Designing a nanobody against UPF0473 protein EROP_13370

The target was UPF0473 protein EROP_13370, from Bacillota.

Target sequence: MLDSNSLYVKDENGEEVKMTILFTFDAPEGAQYVVFQKAGSEDGEIYASRYNDEGELIPIGSDEEWDMVEEVINTFIEDEENAED

Starting nanobody, numbered sequentially along the chain: QLQLQESGPGLVKPSETLSLTCTVSGGSINGYVNFWGWIRQPPGKGLEWIGHINYRGSTKYNPSLENRVTISVDTSKNQFSLKLSSVTAADTAVYYCARARGSYLLSDEYLFYYRGQGTLVTVSS

Predicted complex (target, then binder):
């Protein structure tokens, strides 16, 4: 389930992990993506997933899909860095 | 197309340091959702995750190996490397370098997404 700033995912042990949403975006064909990291984490690890209209996360399923998502993430982060004066 | 190629000595003496390099071609090592890792498979056993590093140098290691492992990245050469110190015969294995992509799974097992062909390292006196 997504809300404006955070989401929760269950790990393989069934424990909920709080995530901070960095941004979301839509692909031209309508697929929706969320980019996030662990709340409070300093390790720099960034995650991404598709989501549906119900807010459920759907795994990204191919290298081509990942390549597109990675490019969007790289662009977003570079724009954030360049926009800071 | 992305390719990963392991290189390094195939024979290492006990108590010495195993040192391997992975050369990445057909793609950049500089990516925020990519994790560059090492896994190994001892003869007759399953795959064992060793550790990974992101482009900024942040590392995570298998707790059973962490006092002997160093993983590093050289972005100018598009390479990352493994050093495993104080090796014994138990460290004989096929070593693979690998790329993992950042899904929502928080398990170390996400390192299975893409890997090189592997290189056998034998520890022998």
């Amino acid at each position: 389930m997504l809300d404006s700033n955070s989401l929760y995912v269950k790990d393989e042990n069934g424990e909920e992990v709080k995530m901070t949403i960095l941004f979301t975006f839509d692909a031209p064909e309508g697929a929706q993506y969320v980019v996030f990291q662990k709340a409070g984490s300093e390790d720099g690890e960034i995650y991404a997933s598709r989501y549906n209209d119900e807010g459920e996360l759907i795994p990204i399923g191919s290298d081509e899909e990942w390549d597109m998502v990675e490019e969007v993430i790289n662009t977003f982060i570079e724009d954030e860095e360049n926009a800071e004066d | 197309q992305l390719q990963l190629q392991e290189s390094g000595p195939g024979l290492v003496k006990p108590s010495e340091t195993l040192s391997l390099t992975c050369t990445v071609s057909g793609g950049s090592i500089n990516g925020y959702v990519n994790f560059w890792g090492w896994i190994r498979q001892p003869p007759g056993k399953g795959l064992e995750w060793i550790g990974h590093i992101n482009y900024r140098g942040s590392t995570k290691y298998n707790p059973s190996l962490e006092n002997r492992v160093t993983i590093s990245v050289d972005t100018s050469k598009n390479q990352f490397s493994l050093k495993l110190s104080s090796v014994t015969a138990a460290d004989t294995a096929v070593y693979y370098c690998a790329r993992a992509r950042g899904s929502y799974l928080l398990s170390d097992e996400y390192l299975f997404y893409y890997r090189g062909q592997g290189t056998l390292v034998t520890v022998s006196s």

All structures and binding outcomes described here were predicted by computation, and none was measured in an experiment.

The first step, Y104→F in the binder's CDR3 loop, ranked about level with the starting design, which remained the baseline. The tyrosine had rested against V9 and F36, two hydrophobic residues on the target's strands. Phenylalanine kept V9 and exchanged F36 for target D11, V17, M19, K38 and Y47. The hydroxyl therefore seemed dispensable, and touching more residues brought no advantage in itself.

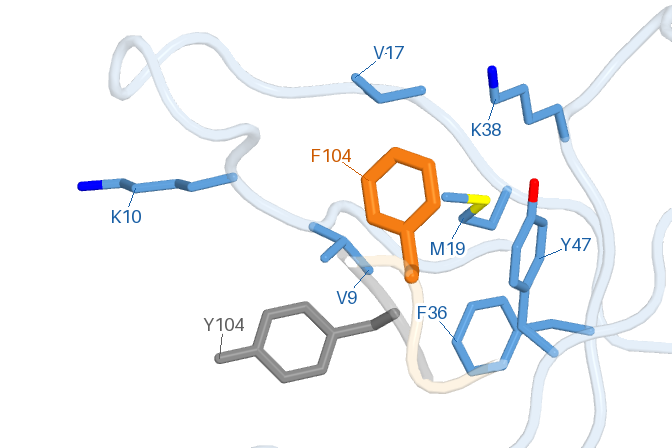
Binder Y104→F, with the old side chain in gray, the new one in orange and target residues, including V9, M19, F36 and Y47, in blue. Each close-up shows one of several predicted models, with close polar atoms joined by dashes; only those that persist from model to model count as bonds in the text.

At the neighboring position, S103→Y had an essentially neutral predicted effect. The serine had only grazed target Y47, A48 and W66, whereas the larger ring reached V9, F36 and L57. Meanwhile, binder R101 lost its salt bridge to target E70 and the contacts of binder V33 shifted, so gains and losses may have canceled.

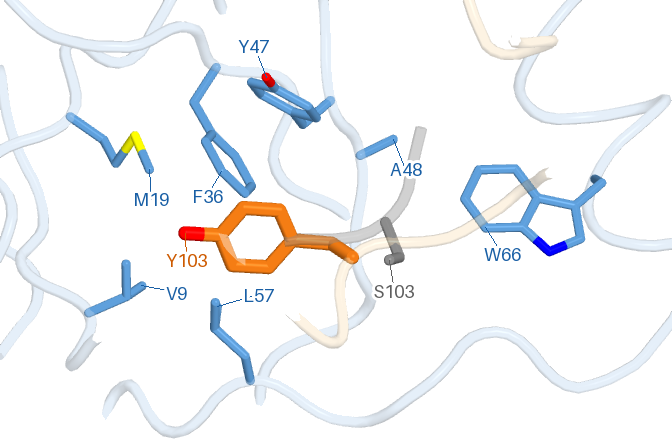
Binder S103→Y among target V9, F36, Y47, L57 and W66.

Further along CDR3, L106→F left the ranking about where it was. Leucine had lain against target V17, while phenylalanine met K10, D11 and E12. These charged residues probably offered an aromatic ring no better a surface than the valine had offered leucine.

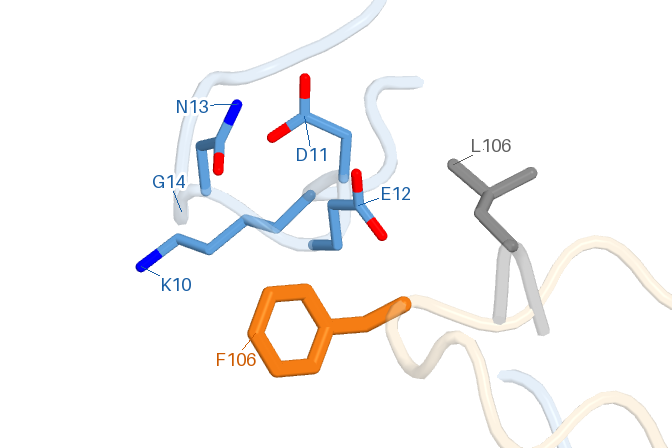
Binder L106→F beside target K10, D11 and E12, with the old binder laid onto the new pose.

The CDR3 replacement S107→G gave neither a better nor a poorer predicted binder. Serine had brushed target E12, and glycine made no lasting contact, suggesting that this side chain contributed little.

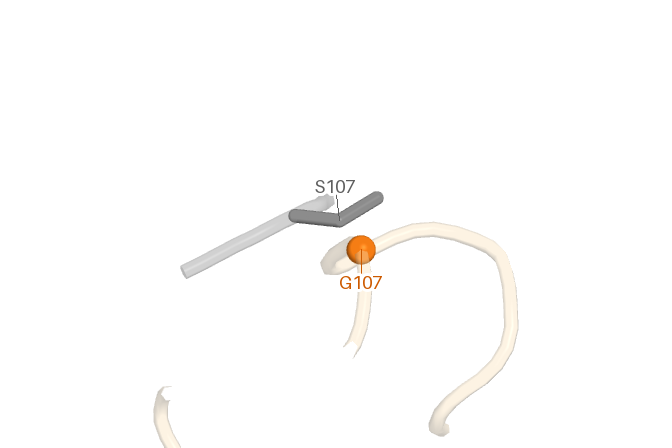
Binder S107→G, with the old binder laid onto the new pose and no target residue near enough to draw.

With S103→G, the ranking was again about unchanged. Glycine made the same glancing contacts as serine with target Y47, A48 and W66. Binder position 103 had thus tolerated both a large ring and the removal of its side chain.

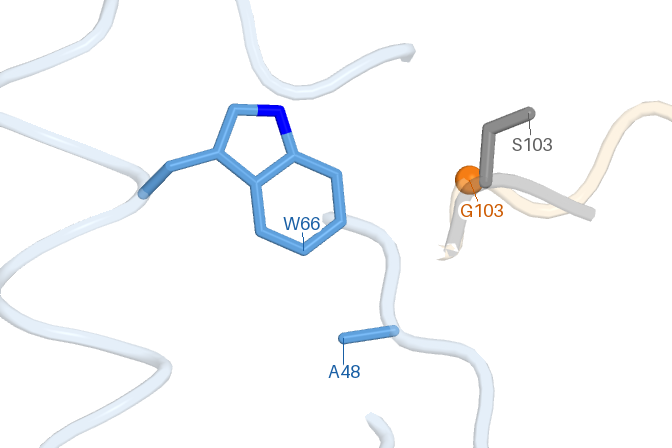
Binder S103→G near target A48 and W66.

The CDR3 pair Y104→I + L105→H made no appreciable predicted difference, so the starting design was still the baseline. Isoleucine retained the contacts with target V9 and F36 and added L57, apparently standing in for the hydrophobic bulk of the ring. Histidine settled against target P59, whereas the leucine had only skimmed Y47.

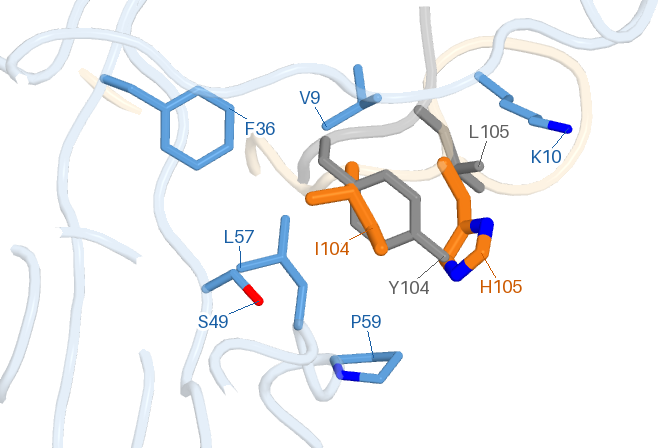
Binder Y104→I + L105→H with target V9, F36, L57 and P59.

In CDR2, N54→Y ranked better and became the baseline. Asparagine had formed a hydrogen bond to the backbone of D43, in an acidic loop of the target. Tyrosine bonded to the backbone of G44 instead and also lay against G44 and E45. Glycine leaves the main chain exposed, which may suit a flat ring that also carries a hydrogen-bonding group. Nearby, binder S58 gained hydrogen bonds to target D43 and E45, while binder K60 lost its salt bridges to both.

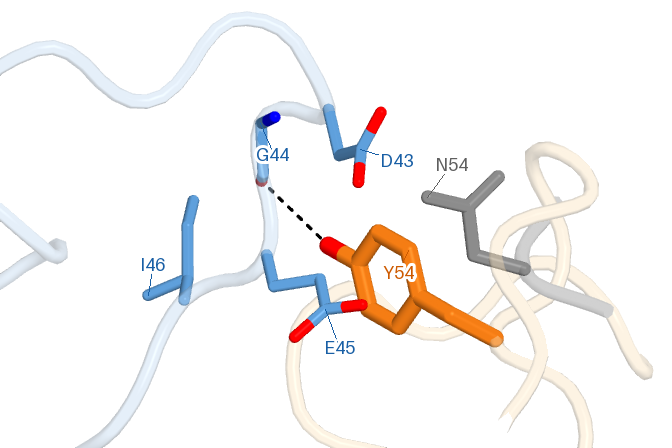
Binder N54→Y beside target D43, G44, E45 and I46.

The predicted effect of R101→G + G102→Y in CDR3 was strongly negative. In the baseline, the arginine had leaned on target W66 and formed salt bridges with D67 and E70 on the same helix, while the glycine had made a main-chain hydrogen bond with target A48. The variant could not be placed reliably on the target. Both the lost charge pairing and the added bulk were plausible causes, but this step could not separate them.

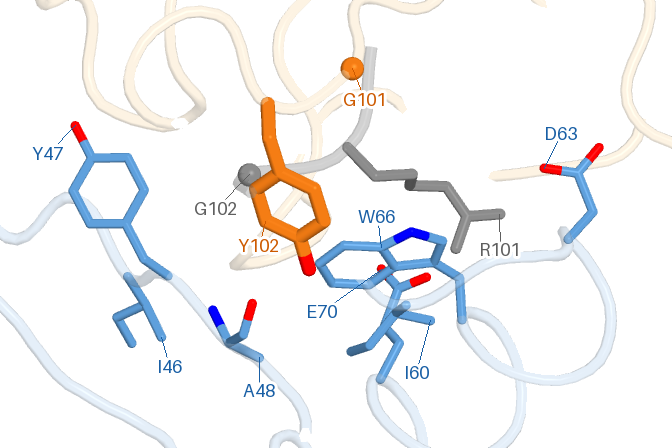
Binder R101→G + G102→Y near target A48, D63, W66 and E70, with the variant laid onto the earlier design's pose.

The CDR2 replacement Y55→F produced a better predicted binder and was carried forward alongside Y54. Neither ring had a persistent contact with the target. Elsewhere, binder Y32 gained a backbone hydrogen bond to target E70, and binder S58 lost its hydrogen bond to target D43. These indirect changes did not clearly explain the improvement.

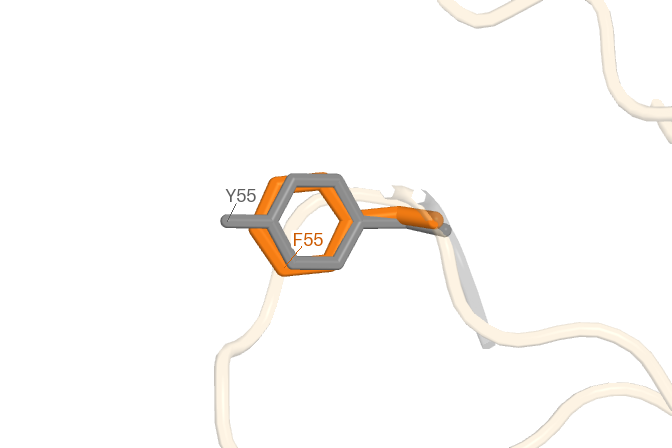
Binder Y55→F, with no target residue near enough to draw.

Combining Y104→L + Y114→R in CDR3 gave a design that ranked worse than the new baseline. Leucine kept target V9 and F36 and added L57, and arginine turned a marginal contact with target D63 into a salt bridge. Binder Y113 also gained contacts. However, binder Y32 lost its bond to target E70, and binder S103 came away from target W66. Attractive local contacts may have come at the expense of the overall fit, though neither replacement could be blamed individually.

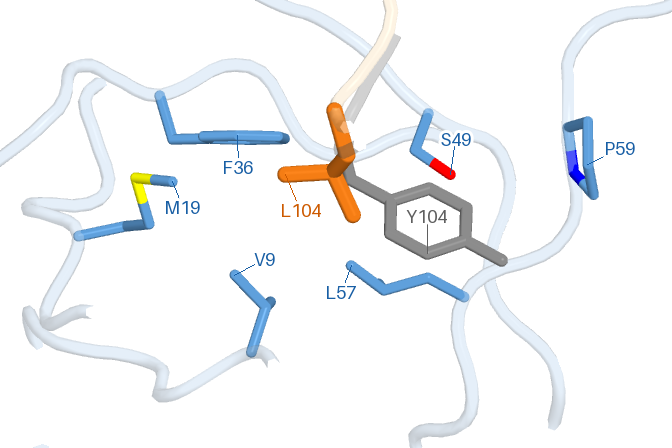
Binder Y104→L among target V9, M19, F36 and L57.

On its own, G102→Y had a negative predicted effect. The main-chain hydrogen bond with target A48 disappeared, and the tyrosine made only faint contact with Y47 and W66. Binder V33, S58 and S103 also lost packing, as though the ring were too large to let the loop sit close. The setback was smaller than when R101 had been replaced too, which hinted that the arginine mattered, although the baselines differed.

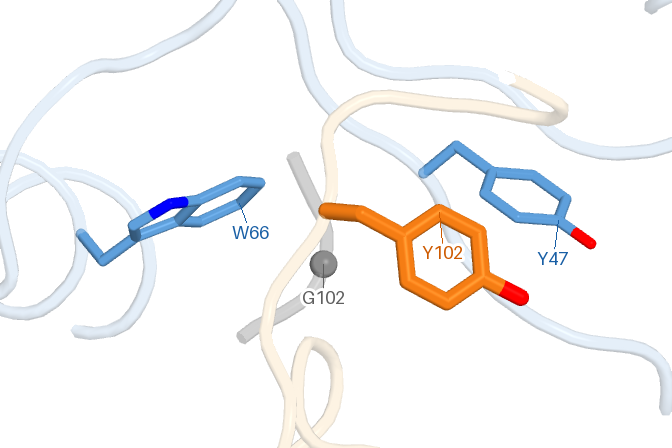
Binder G102→Y near target Y47 and W66, with the old binder laid onto the new pose.

For G102→A + D108→E, both in CDR3, the predicted effect was positive, and the pair joined the baseline. Alanine preserved the main-chain bond with target A48 and added contact with Y47, suggesting room for a methyl group. Aspartate 108 of the binder had lacked a stable partner, and the longer glutamate came near target E12, a like-charge pairing that is normally unfavorable. In CDR1, Y32 and V33 engaged target E70 more closely, although V33 left I46. The alanine offered the easier chemical explanation, but it was never tried alone.

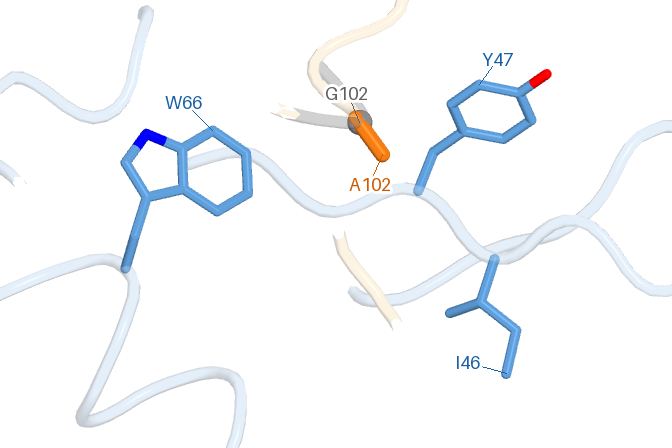
Binder G102→A with target I46, Y47 and W66.

The next step, Y54→N + Y104→G, ranked far worse. In the baseline, binder Y54 had covered target G44 and E45 and now bonded to the backbone of I46, while binder Y104 had nestled among target V9, V17, M19 and Y47. The smaller residues scarcely reached either patch, and CDR1 lost contacts with target E70. New contacts elsewhere in CDR3 evidently did not make up for removing both rings.

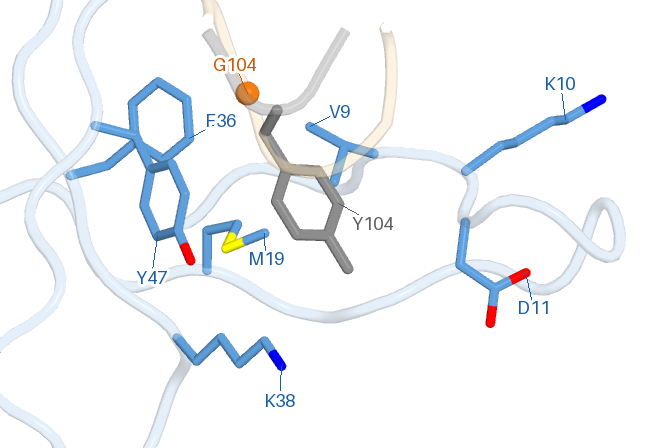
Binder Y104→G with target V9, M19, F36 and Y47.

A much poorer predicted binder came from Y54→R + S58→D in CDR2. Arginine still touched target E45 and bonded to the backbone of D43 and G44 in place of I46. Aspartate lost the serine's hydrogen bond and packing with target E45 and hardly met D43, while binder R56 let go of target G44. Repulsion between the aspartate and the acidic loop was a reasonable inference, but loss of the ring could also have contributed.

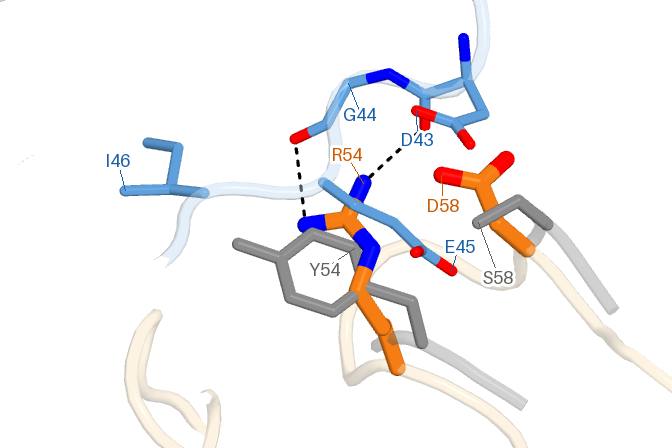
Binder Y54→R + S58→D beside target D43, G44, E45 and I46.

The single replacement Y104→N had a large negative predicted effect. Asparagine held none of the tyrosine's contacts with target V9, V17, M19 and Y47. Binder Y32 also withdrew from target E70 and N74, although binder N34 and R101 picked up E70. Since phenylalanine had been tolerated in an earlier baseline, the likely problem was that a short polar amide could not cover this hydrophobic patch.

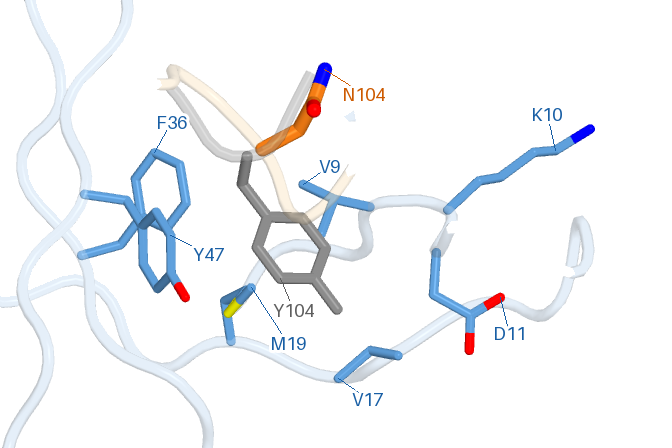
Binder Y104→N among target V9, V17, M19, F36 and Y47.

With Y54→E, the design ranked much worse than the baseline. Glutamate gave up the ring's packing and its bond to the target's I46 backbone, retaining only a slight contact with E45. Binder V33 gained packing, but binder Y32 again lost target E70 and N74. A carboxylate was probably a poor match for a target loop that already carried D43 and E45.

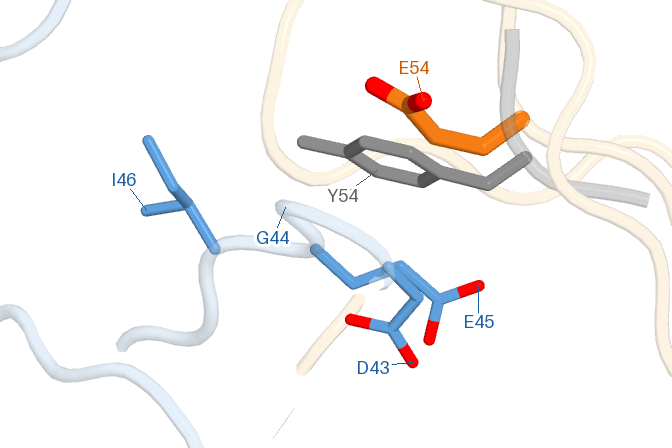
Binder Y54→E near target D43, G44, E45 and I46.

The pair Y104→T + S107→T yielded a poorer predicted binder and was not kept. Threonine at 104 touched target V9, F36 and Y47 but no longer V17 or M19, and threonine at 107 lost the serine's fleeting contact with target E12. CDR1 contacts with the target helix rearranged as well. Partial coverage of the hydrophobic patch could explain why the decline was milder than with asparagine, although the two threonines were not tested separately.

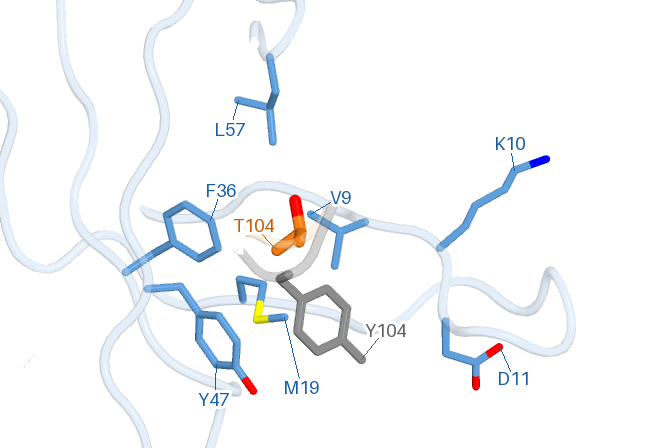
Binder Y104→T with target V9, M19, F36 and Y47.

The best design overall carried N54→Y + Y55→F + G102→A + D108→E. It ranked far better than the starting nanobody, and its interface was predicted with confidence.

Final sequence: QLQLQESGPGLVKPSETLSLTCTVSGGSINGYVNFWGWIRQPPGKGLEWIGHIYFRGSTKYNPSLENRVTISVDTSKNQFSLKLSSVTAADTAVYYCARARASYLLSEEYLFYYRGQGTLVTVSS

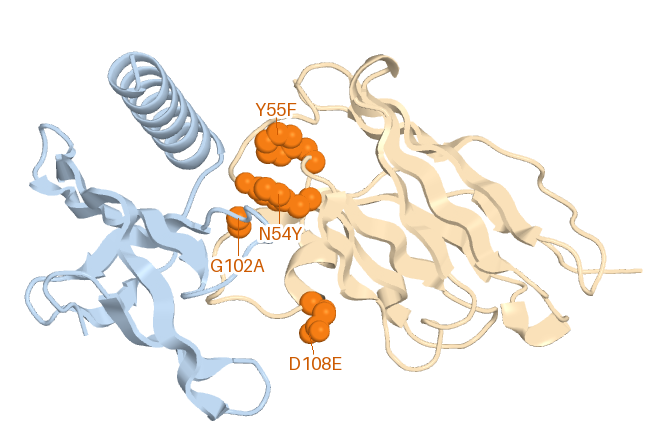
The whole final complex, with the target in pale blue, the binder in pale orange and the side chains that differ from the start as orange spheres.

Taken together, the predictions favored a binder that engaged the target's acidic loop, hydrophobic strands and acidic helix at once. At the loop, they favored tyrosine at binder position 54, supplying both a flat surface and a hydrogen bond to the target backbone, with R56 and S58 bonding alongside it. Phenylalanine was preferred to tyrosine at 55 for no evident structural reason. On the strands, binder position 104 did best with a large hydrophobic side chain. Tyrosine and phenylalanine were comparable, while isoleucine and leucine gave mixed results in paired replacements. Position 102 suited a small residue, glycine or alanine, that preserved the main-chain bond to target A48, and binder L105 covered target L57, I58 and P59.

Along the helix, the favored design set the positive charges of binder R99 and R101 against target D63, with R101 also reaching D67 and W66. Binder Y32 and V33 added hydrophobic packing and backbone bonds to target E70. The predictions argued against glutamate at binder position 54, a bulky ring at 102 and small or short polar side chains at 104. Less certainly, because each came with another replacement, they also argued against placing aspartate at 58 or removing the arginine at 101.